User: The target is an ArsR family transcriptional regulator from Micrococcaceae, possibly a single domain of it.

Its sequence is: MTAIFSMTPLRAEILRHLSISGGGVTSGDIGRALSVNYRTVGRHLALLEELGIVEANATEQRQGVHVRYRLNTENMKSAERALAKYLHGK

The starting antibody Fv is: VH: QITLKESGPTLVKPTQTLTLTCTFSGFSKSVSEMRASWIRQPPGKALEWLASILVGYIIIYNPSLKSRLTVTKDTSKNQVVLTMTNMDPVDTATYYCARHTQNGLDYWGQGTLVTVSS VL: DIQMTQSPSSLSTSVGDRVTITCRASQDIDGDLAWYQQKPGKAPKLLIYDASKLQSGVASRFSGSGSGTDFTFTISSLQPEDVATYFCQQYLDTLLTFGQGTKLEIK

In silico complex, binder last:
Amino acid sequence: MTAIFSMTPLRAEILRHLSISGGGVTSGDIGRALSVNYRTVGRHLALLEELGIVEANATEQRQGVHVRYRLNTENMKSAERALAKYLHGK
Amino acid sequence: QITLKESGPTLVKPTQTLTLTCTFSGFSKSVSEMRASWIRQPPGKALEWLASILVGYIIIYNPSLKSRLTVTKDTSKNQVVLTMTNMDPVDTATYYCARHTQNGLDYWGQGTLVTVSS
Amino acid sequence: DIQMTQSPSSLSTSVGDRVTITCRASQDIDGDLAWYQQKPGKAPKLLIYDASKLQSGVASRFSGSGSGTDFTFTISSLQPEDVATYFCQQYLDTLLTFGQGTKLEIK
């Protein structure tokens, strides 16, 4: 619930890009598409991953690894439903 | 070759609203290519970032000036527009638009001097 | 907000000399730093991004290094056409702040 209210324009565009991409993409791929530095994208992806909305192909050591991200569509749909219920007083 | 050009008034009275236009040329017709940052430089002073307009709905304002600034795109005219309210003599500066990239501001307009004076 | 402090504020040196300019961030900006050259009456030109990466079409005598809060810009052998003011600029989280600049002159 709280994460949906902290949505920023950049975070929304990252999610939209992941939805359109269909496959795993790196923070660099997203940064080039949005004209945003990959470190900034990476910070937002880390938050989205902590919330379970985004998945990474690495779970522990990431230094020196091309981490690829994808949308967790089931969790995203659940978050959307939760927001809809809240907005309708449920 | 991408070029950017600032246009608008060169003289504005205190309290008036400034509207500046950045016109893009020499690029593909994609709306996403109209990514811009507005920067100003008072005479003899440091550069100051005002705002950026990027892909989609990403608009970022300098927090110290946010209440005075609005940036929009006009895709039919290849233009990015800056509006700055309640102009004051301290806002006298050369105003630049520059193409925003993940690697910095890679193409800059020539700049336009805006003088705020009675 | 993140403040960028450049040193020195001005520098006068000879053609062929090595030039070093420093920039300090008020907080850790990782490597989110760019360097620009500005000649009188002209717009800035991007030279270095991500602290150390040379922009396309920029001469190899220009370089940058550093991370965190302390950054260095170097001209390995000063040329007459390098007379300009040089600025650092941070872009952490897409918020932009410029250093006050370093005016470079030839003796």

What is the site like?

Expert: Every structure and effect on binding described here is a computed prediction, with no laboratory measurement behind it. Binder residues carry HC or LC for heavy or light chain and are numbered sequentially along each chain; unprefixed residues are the target's.

The site includes helical P9, L10, E13 and R16, another helical stretch from G31 to L34, the loop S35, V36 and N37, and helical R39, T40 and R43. Initially, CDR-H2 meets L10, E13 and L34, HC R35 and HC Q102 meet the loop, and LC aspartates pair with R39 and R43.

User: Label the HC I59K/LC D32V/LC T94V variant as a predicted gain, loss, or neutral for binding.

Expert: Gain, and it becomes the running best. In CDR-L1, LC V32 gives up the aspartate's salt bridges to R39 and R43 and rests against N37 and R39. LC L92 picks up contact with R39 and a backbone hydrogen bond to T40. LC 94 shifts from grazing V36 and T40 to grazing L10, while HC 59 has no stable contact either way. Close packing may outweigh charge pairing here, though no edit is isolated.

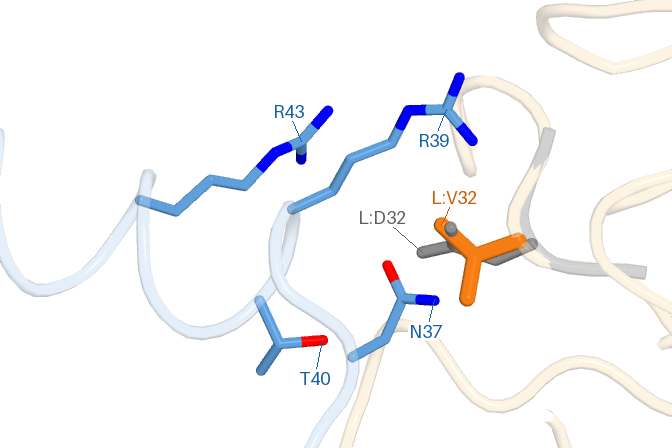
LC D32V beside N37, R39, T40 and R43, with the old side chain gray, the new one orange and target residues blue. Only one of the repeated predictions is pictured each time, with dashes for its possible hydrogen bonds; the text counts only contacts that most of the models share.

User: Does the HC G56P/HC T101V/LC D50L variant gain or lose predicted affinity?

Expert: It loses predicted affinity. LC L50 lies against R39 but cannot make the aspartate's hydrogen bond to N37. HC P56 loses glycine's light touch on E13, and the neighboring HC Y57 backbone bond to E13 goes too, perhaps because proline constrains the loop. HC 101 still only brushes S35.

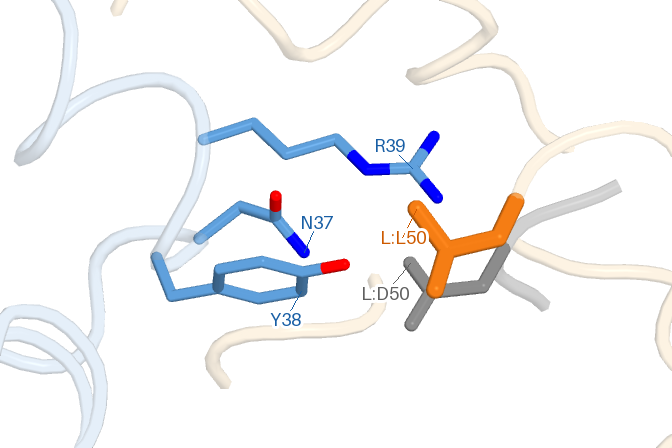
LC D50L with target N37, Y38 and R39.

User: Is LC D28R/LC V32I expected to bind better or worse than the running best?

Expert: Far worse. Beforehand, LC D28 has no stable contact and LC V32 fits against N37 and R39. The variant cannot be placed reliably, so its contacts offer no explanation. Crowding by isoleucine and added positive charge facing an arginine-rich site are only possibilities.

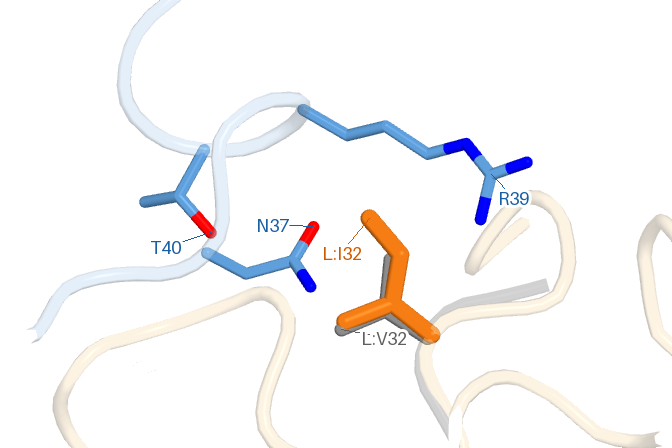
LC V32I overlaid on the earlier design's pose, near N37, R39 and T40.

User: Is HC Y57G/HC H100T a predicted gain, loss, or neutral?

Expert: Gain, and both edits carry forward. HC 57 loses its backbone hydrogen bond to E13, but HC I58 and HC I60 now reach P9. HC 100 grazes S35 before and after, while HC R35 redirects its hydrogen bond to the S35 backbone. The smaller residues may let the loops settle more favorably, although their contributions cannot be separated.

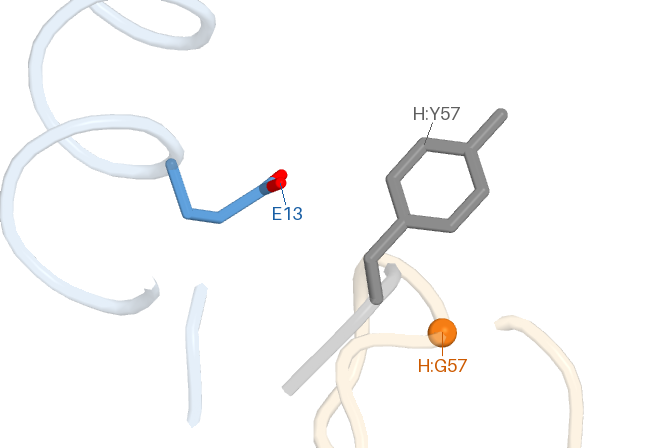
HC Y57G with target E13.

User: Tell me whether HC G56E/HC T101A/LC V32Q gains or loses modelled affinity.

Expert: It loses a great deal. HC E56 goes well beyond glycine's faint E13 contact, meeting E13 and L34 and forming a salt bridge with R16. HC 101 still skims S35. However, LC Q32 trades R39 packing for a hydrogen bond to T40, and the HC Q102 backbone bond to N37 disappears, as do the contacts of LC Y91 with N37 and LC L92 with R39. New contacts at one end apparently cannot offset disruption around N37.

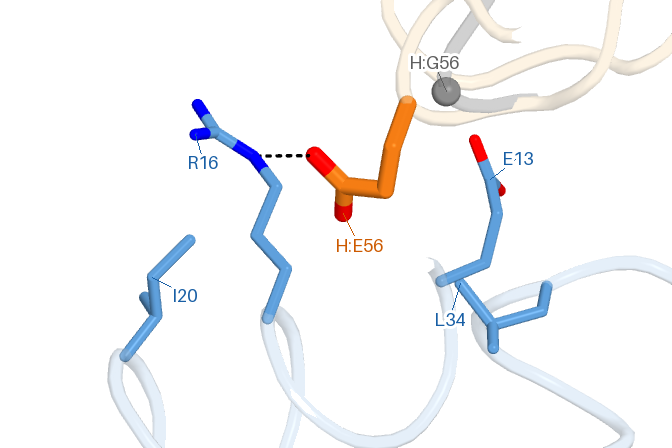
HC G56E among E13, R16, I20 and L34.

User: Does HC R35L/HC V55F leave predicted binding better or worse than the running best?

Expert: Much worse. In CDR-H1, leucine cannot replace arginine's hydrogen bond to the S35 backbone and only grazes L34 and S35. HC F55 keeps valine's L34 contact and adds E13, while HC I60 leaves P9. Either the missing bond or the bulky ring could be responsible.

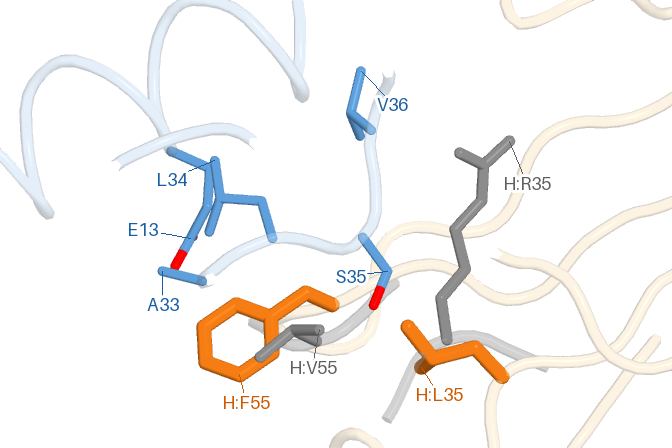
HC V55F and HC R35L with E13, A33, L34, S35 and V36.

User: Label HC R35K alone as gain, loss, or neutral for computed binding.

Expert: Loss, and a large one. Lysine keeps the positive charge and still lies against S35, but the hydrogen bond to that residue's backbone is gone, and LC L92 loses R39. Charge alone seems insufficient: arginine's longer reach and flat, hydrogen-donating guanidinium group probably suit this loop.

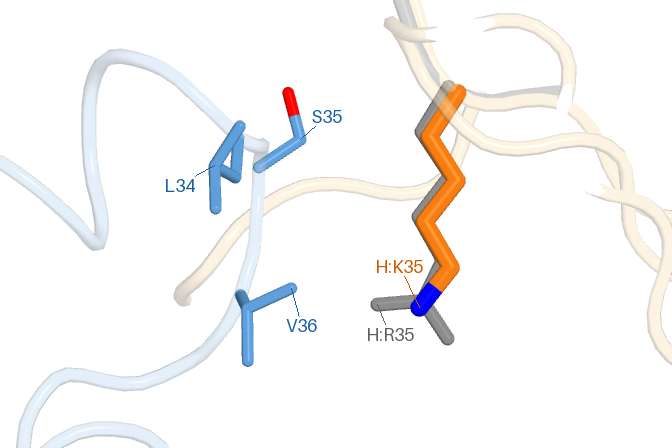
HC R35K beside L34, S35 and V36.

User: Would HC Q102S be expected to gain or lose affinity?

Expert: It is expected to lose affinity. This CDR-H3 position keeps its V36 contact and its backbone hydrogen bond to N37, but serine no longer reaches R32. That suggests glutamine's length supplies useful packing against the helix.

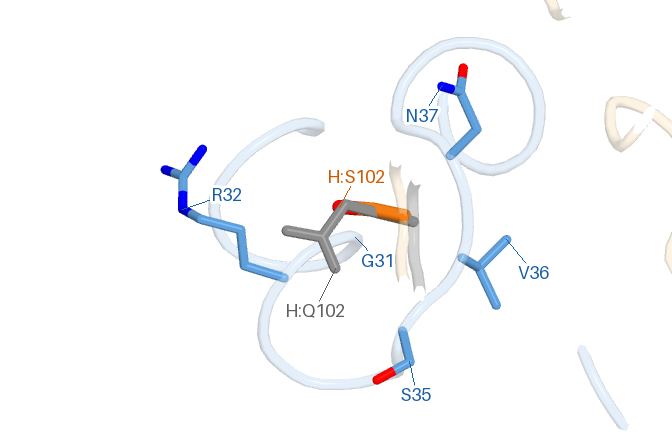
HC Q102S with G31, R32, S35, V36 and N37.

User: Tell me whether HC V55A/LC D30A is predicted to bind better or worse than the running best.

Expert: Worse. HC V55 sits against hydrophobic L34, whereas alanine merely brushes A33. LC A30 retains the backbone hydrogen bond to R39 but loses the aspartate's packing there. Both edits remove contact, so either could account for the decline.

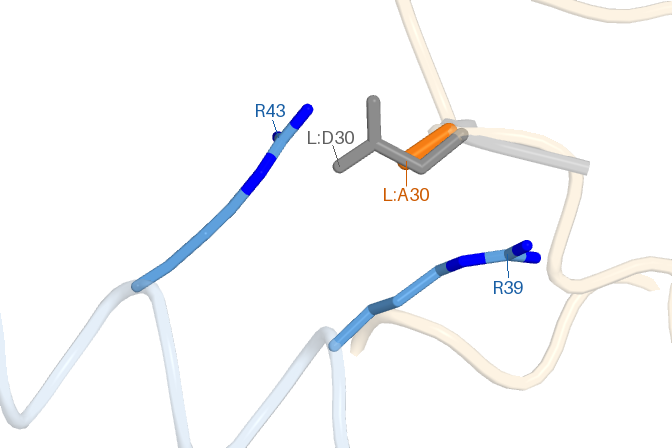
LC D30A near R39 and R43.

User: For predicted binding, is LC D50Q/LC Y91R/LC L92D a gain, a loss, or neutral?

Expert: A large loss. In the running best, LC D50 hydrogen-bonds to N37, LC Y91 leans on N37, and LC L92 lies across R39, T40 and R43. No dependable arrangement emerges for the variant, so its contacts are unknown. Changing the charge at all three positions may disrupt this patch.

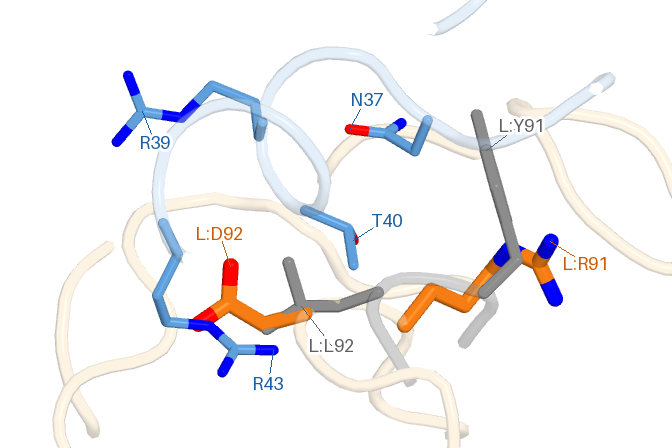
LC L92D and LC Y91R with N37, R39, T40 and R43.

User: Does HC V55S/LC V94W gain or lose computed affinity?

Expert: It loses heavily. Small, polar HC S55 gives up L34 and barely reaches A33. In CDR-L3, LC W94 replaces a faint L10 contact with packing against P9, while HC I60 loses P9 and both LC D30 and LC L92 lose interactions with R39. Tryptophan may displace its neighbors, but the lost hydrophobic contact is also a plausible cause.

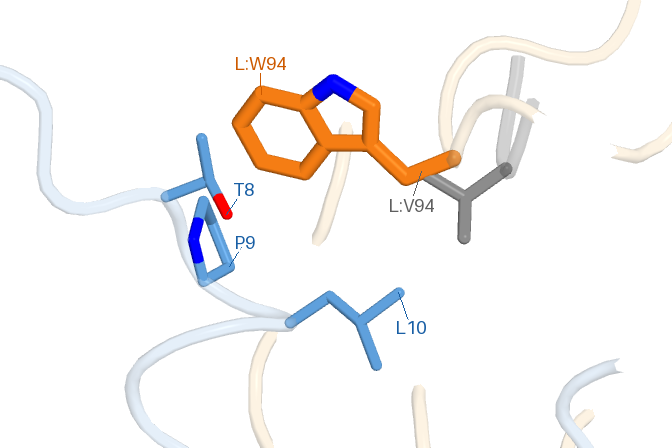
LC V94W beside T8, P9 and L10.

User: Does HC I58G leave modelled binding better or worse than the running best?

Expert: Far better, making this the new running best. Isoleucine's packing against P9 and E13 gives way to a backbone hydrogen bond from HC G58 to E13. HC G56 gains one too, and HC L54 moves against P9 and E13. Removing the side chain probably lets the glycine-rich CDR-H2 approach closely and offer its backbone amides to the glutamate.

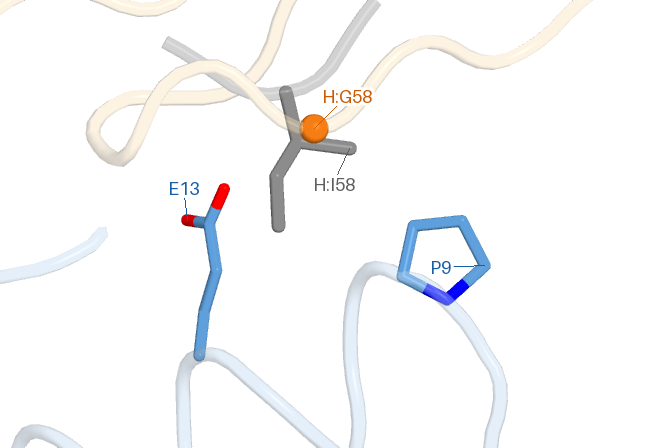
HC I58G with target P9 and E13.

User: Label HC G58T/LC Y91F as a predicted gain, loss, or neutral.

Expert: Loss. HC T58 keeps the backbone bond to E13 and adds another hydrogen bond to it, yet HC L54 comes away from P9 and L10. LC F91 only grazes N37 and T40, where tyrosine rests firmly on N37, and LC L92 loses R39. A branched side chain at HC 58 may again hinder the loop's fit, though this step does not isolate it.

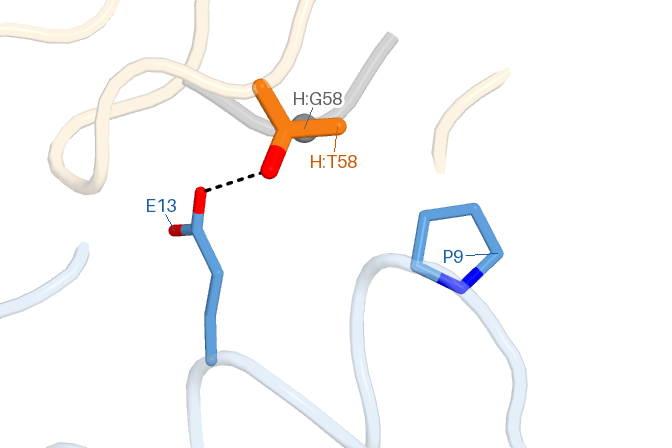
HC G58T beside P9 and E13.

User: Tell me whether HC I60V/LC L95I gains or loses predicted affinity.

Expert: Neither; predicted affinity is about unchanged, and the running best stays. The shorter HC V60 loses contact with P9, and LC 95 has no lasting contact with either side chain. The HC I60 contact seems dispensable, perhaps because HC L54 also covers P9.

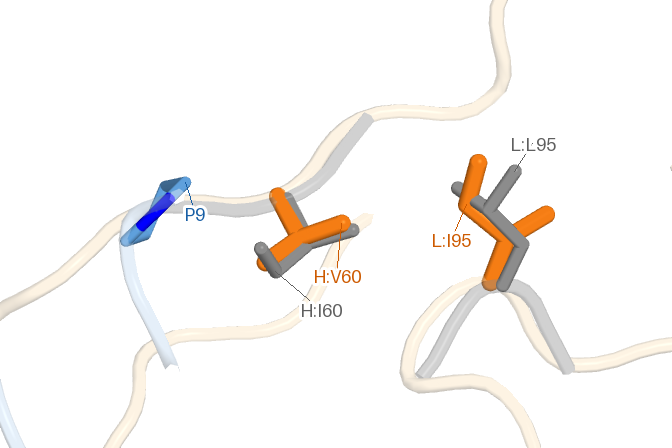
HC I60V and LC L95I with target P9.

User: Is LC G31D/LC L95P expected to bind better or worse than the running best?

Expert: Worse. LC D31 forms a salt bridge with R39 where glycine has no stable contact, and LC 95 stays off the target. These contacts do not explain the decline. Losing glycine's flexibility or introducing proline might strain the LC loops.

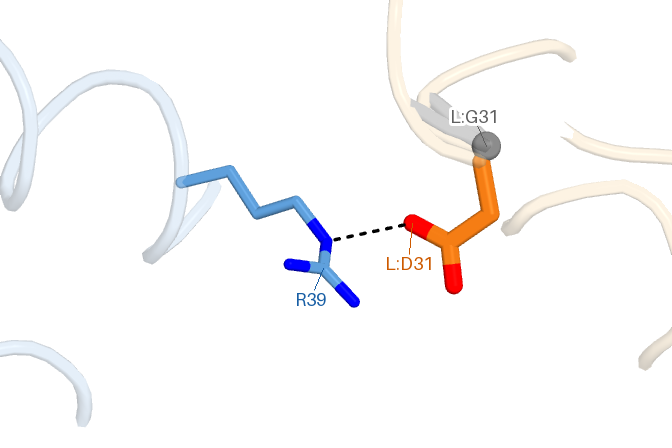
LC G31D beside target R39.

User: Is HC T100N/HC T101L/LC V32D a gain, a loss, or neutral for modelled binding?

Expert: A large loss. Both HC positions continue to skim S35. LC D32 exchanges valine's packing for a hydrogen bond to N37 and a salt bridge with R39, but HC Q102 and LC D50 lose their bonds to N37, and LC L92 leaves R39. This fits the first step's suggestion that valine suits LC 32, although the HC edits may contribute.

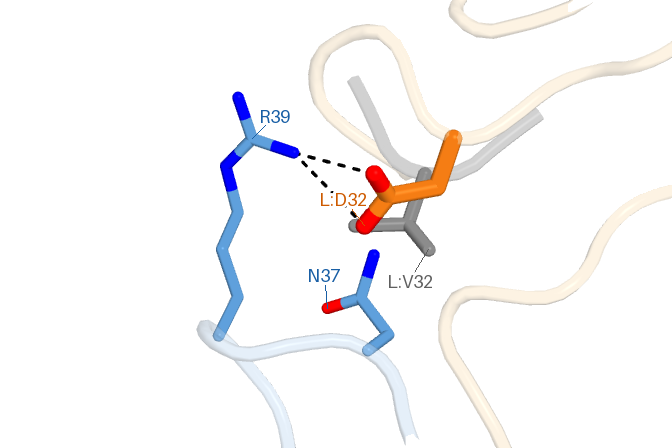
LC V32D with N37 and R39.

User: Does LC Y91N gain or lose predicted affinity?

Expert: Neither; it looks about equal, so the edit is not kept. Asparagine only brushes N37 and T40, replacing tyrosine's fuller contact with N37, and HC Q102 loses R32. The aromatic ring appears unnecessary. The R32 contact is also lost without evident cost here, so it may not fully explain the HC Q102S result.

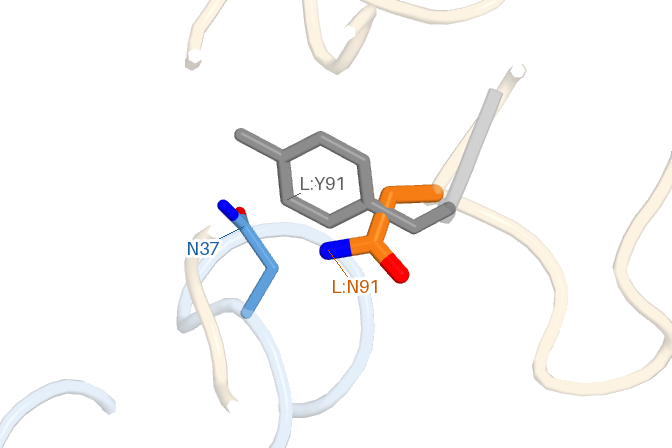
LC Y91N beside target N37.

User: Which design comes out best overall?

Expert: The one carrying HC Y57G/HC I58G/HC I59K/HC H100T/LC D32V/LC T94V. It is predicted to bind far better than the start, with a confidently modelled interface.

Its sequence is: VH: QITLKESGPTLVKPTQTLTLTCTFSGFSKSVSEMRASWIRQPPGKALEWLASILVGGGKIYNPSLKSRLTVTKDTSKNQVVLTMTNMDPVDTATYYCARTTQNGLDYWGQGTLVTVSS VL: DIQMTQSPSSLSTSVGDRVTITCRASQDIDGVLAWYQQKPGKAPKLLIYDASKLQSGVASRFSGSGSGTDFTFTISSLQPEDVATYFCQQYLDVLLTFGQGTKLEIK

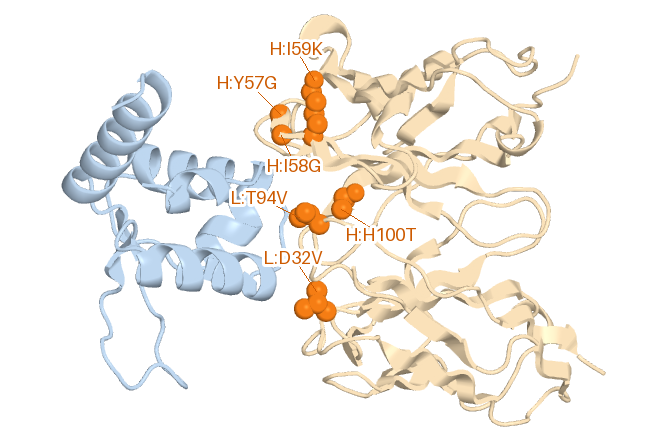
The whole final complex, with the target pale blue, the binder pale orange and side chains that differ from the start as orange spheres.

User: What does this target want from a binder?

Expert: The predictions favor a compact CDR-H2 whose glycines at HC 56, 57 and 58 bond to E13 through the backbone, with HC G58 the best supported. Around them, the aliphatic HC L54 covers P9 and L10, and HC V55 meets L34.

At the target's loop, they favor arginine at HC 35 for the S35 backbone, where even lysine falls short, and glutamine over serine at HC 102. Combined edits also suggest keeping LC D50 bonded to N37, a small hydrophobic valine at LC 32, and LC L92 along R39, T40 and R43. There is room for valine at HC 60 and asparagine at LC 91.

The predictions disfavor variants that put side chains on HC 56 or 58, shrink or enlarge HC V55, or disturb the hydrogen bonds to N37, though most of that evidence comes from grouped edits. Despite the site's many arginines, they favor close packing and backbone hydrogen bonds over extra salt bridges.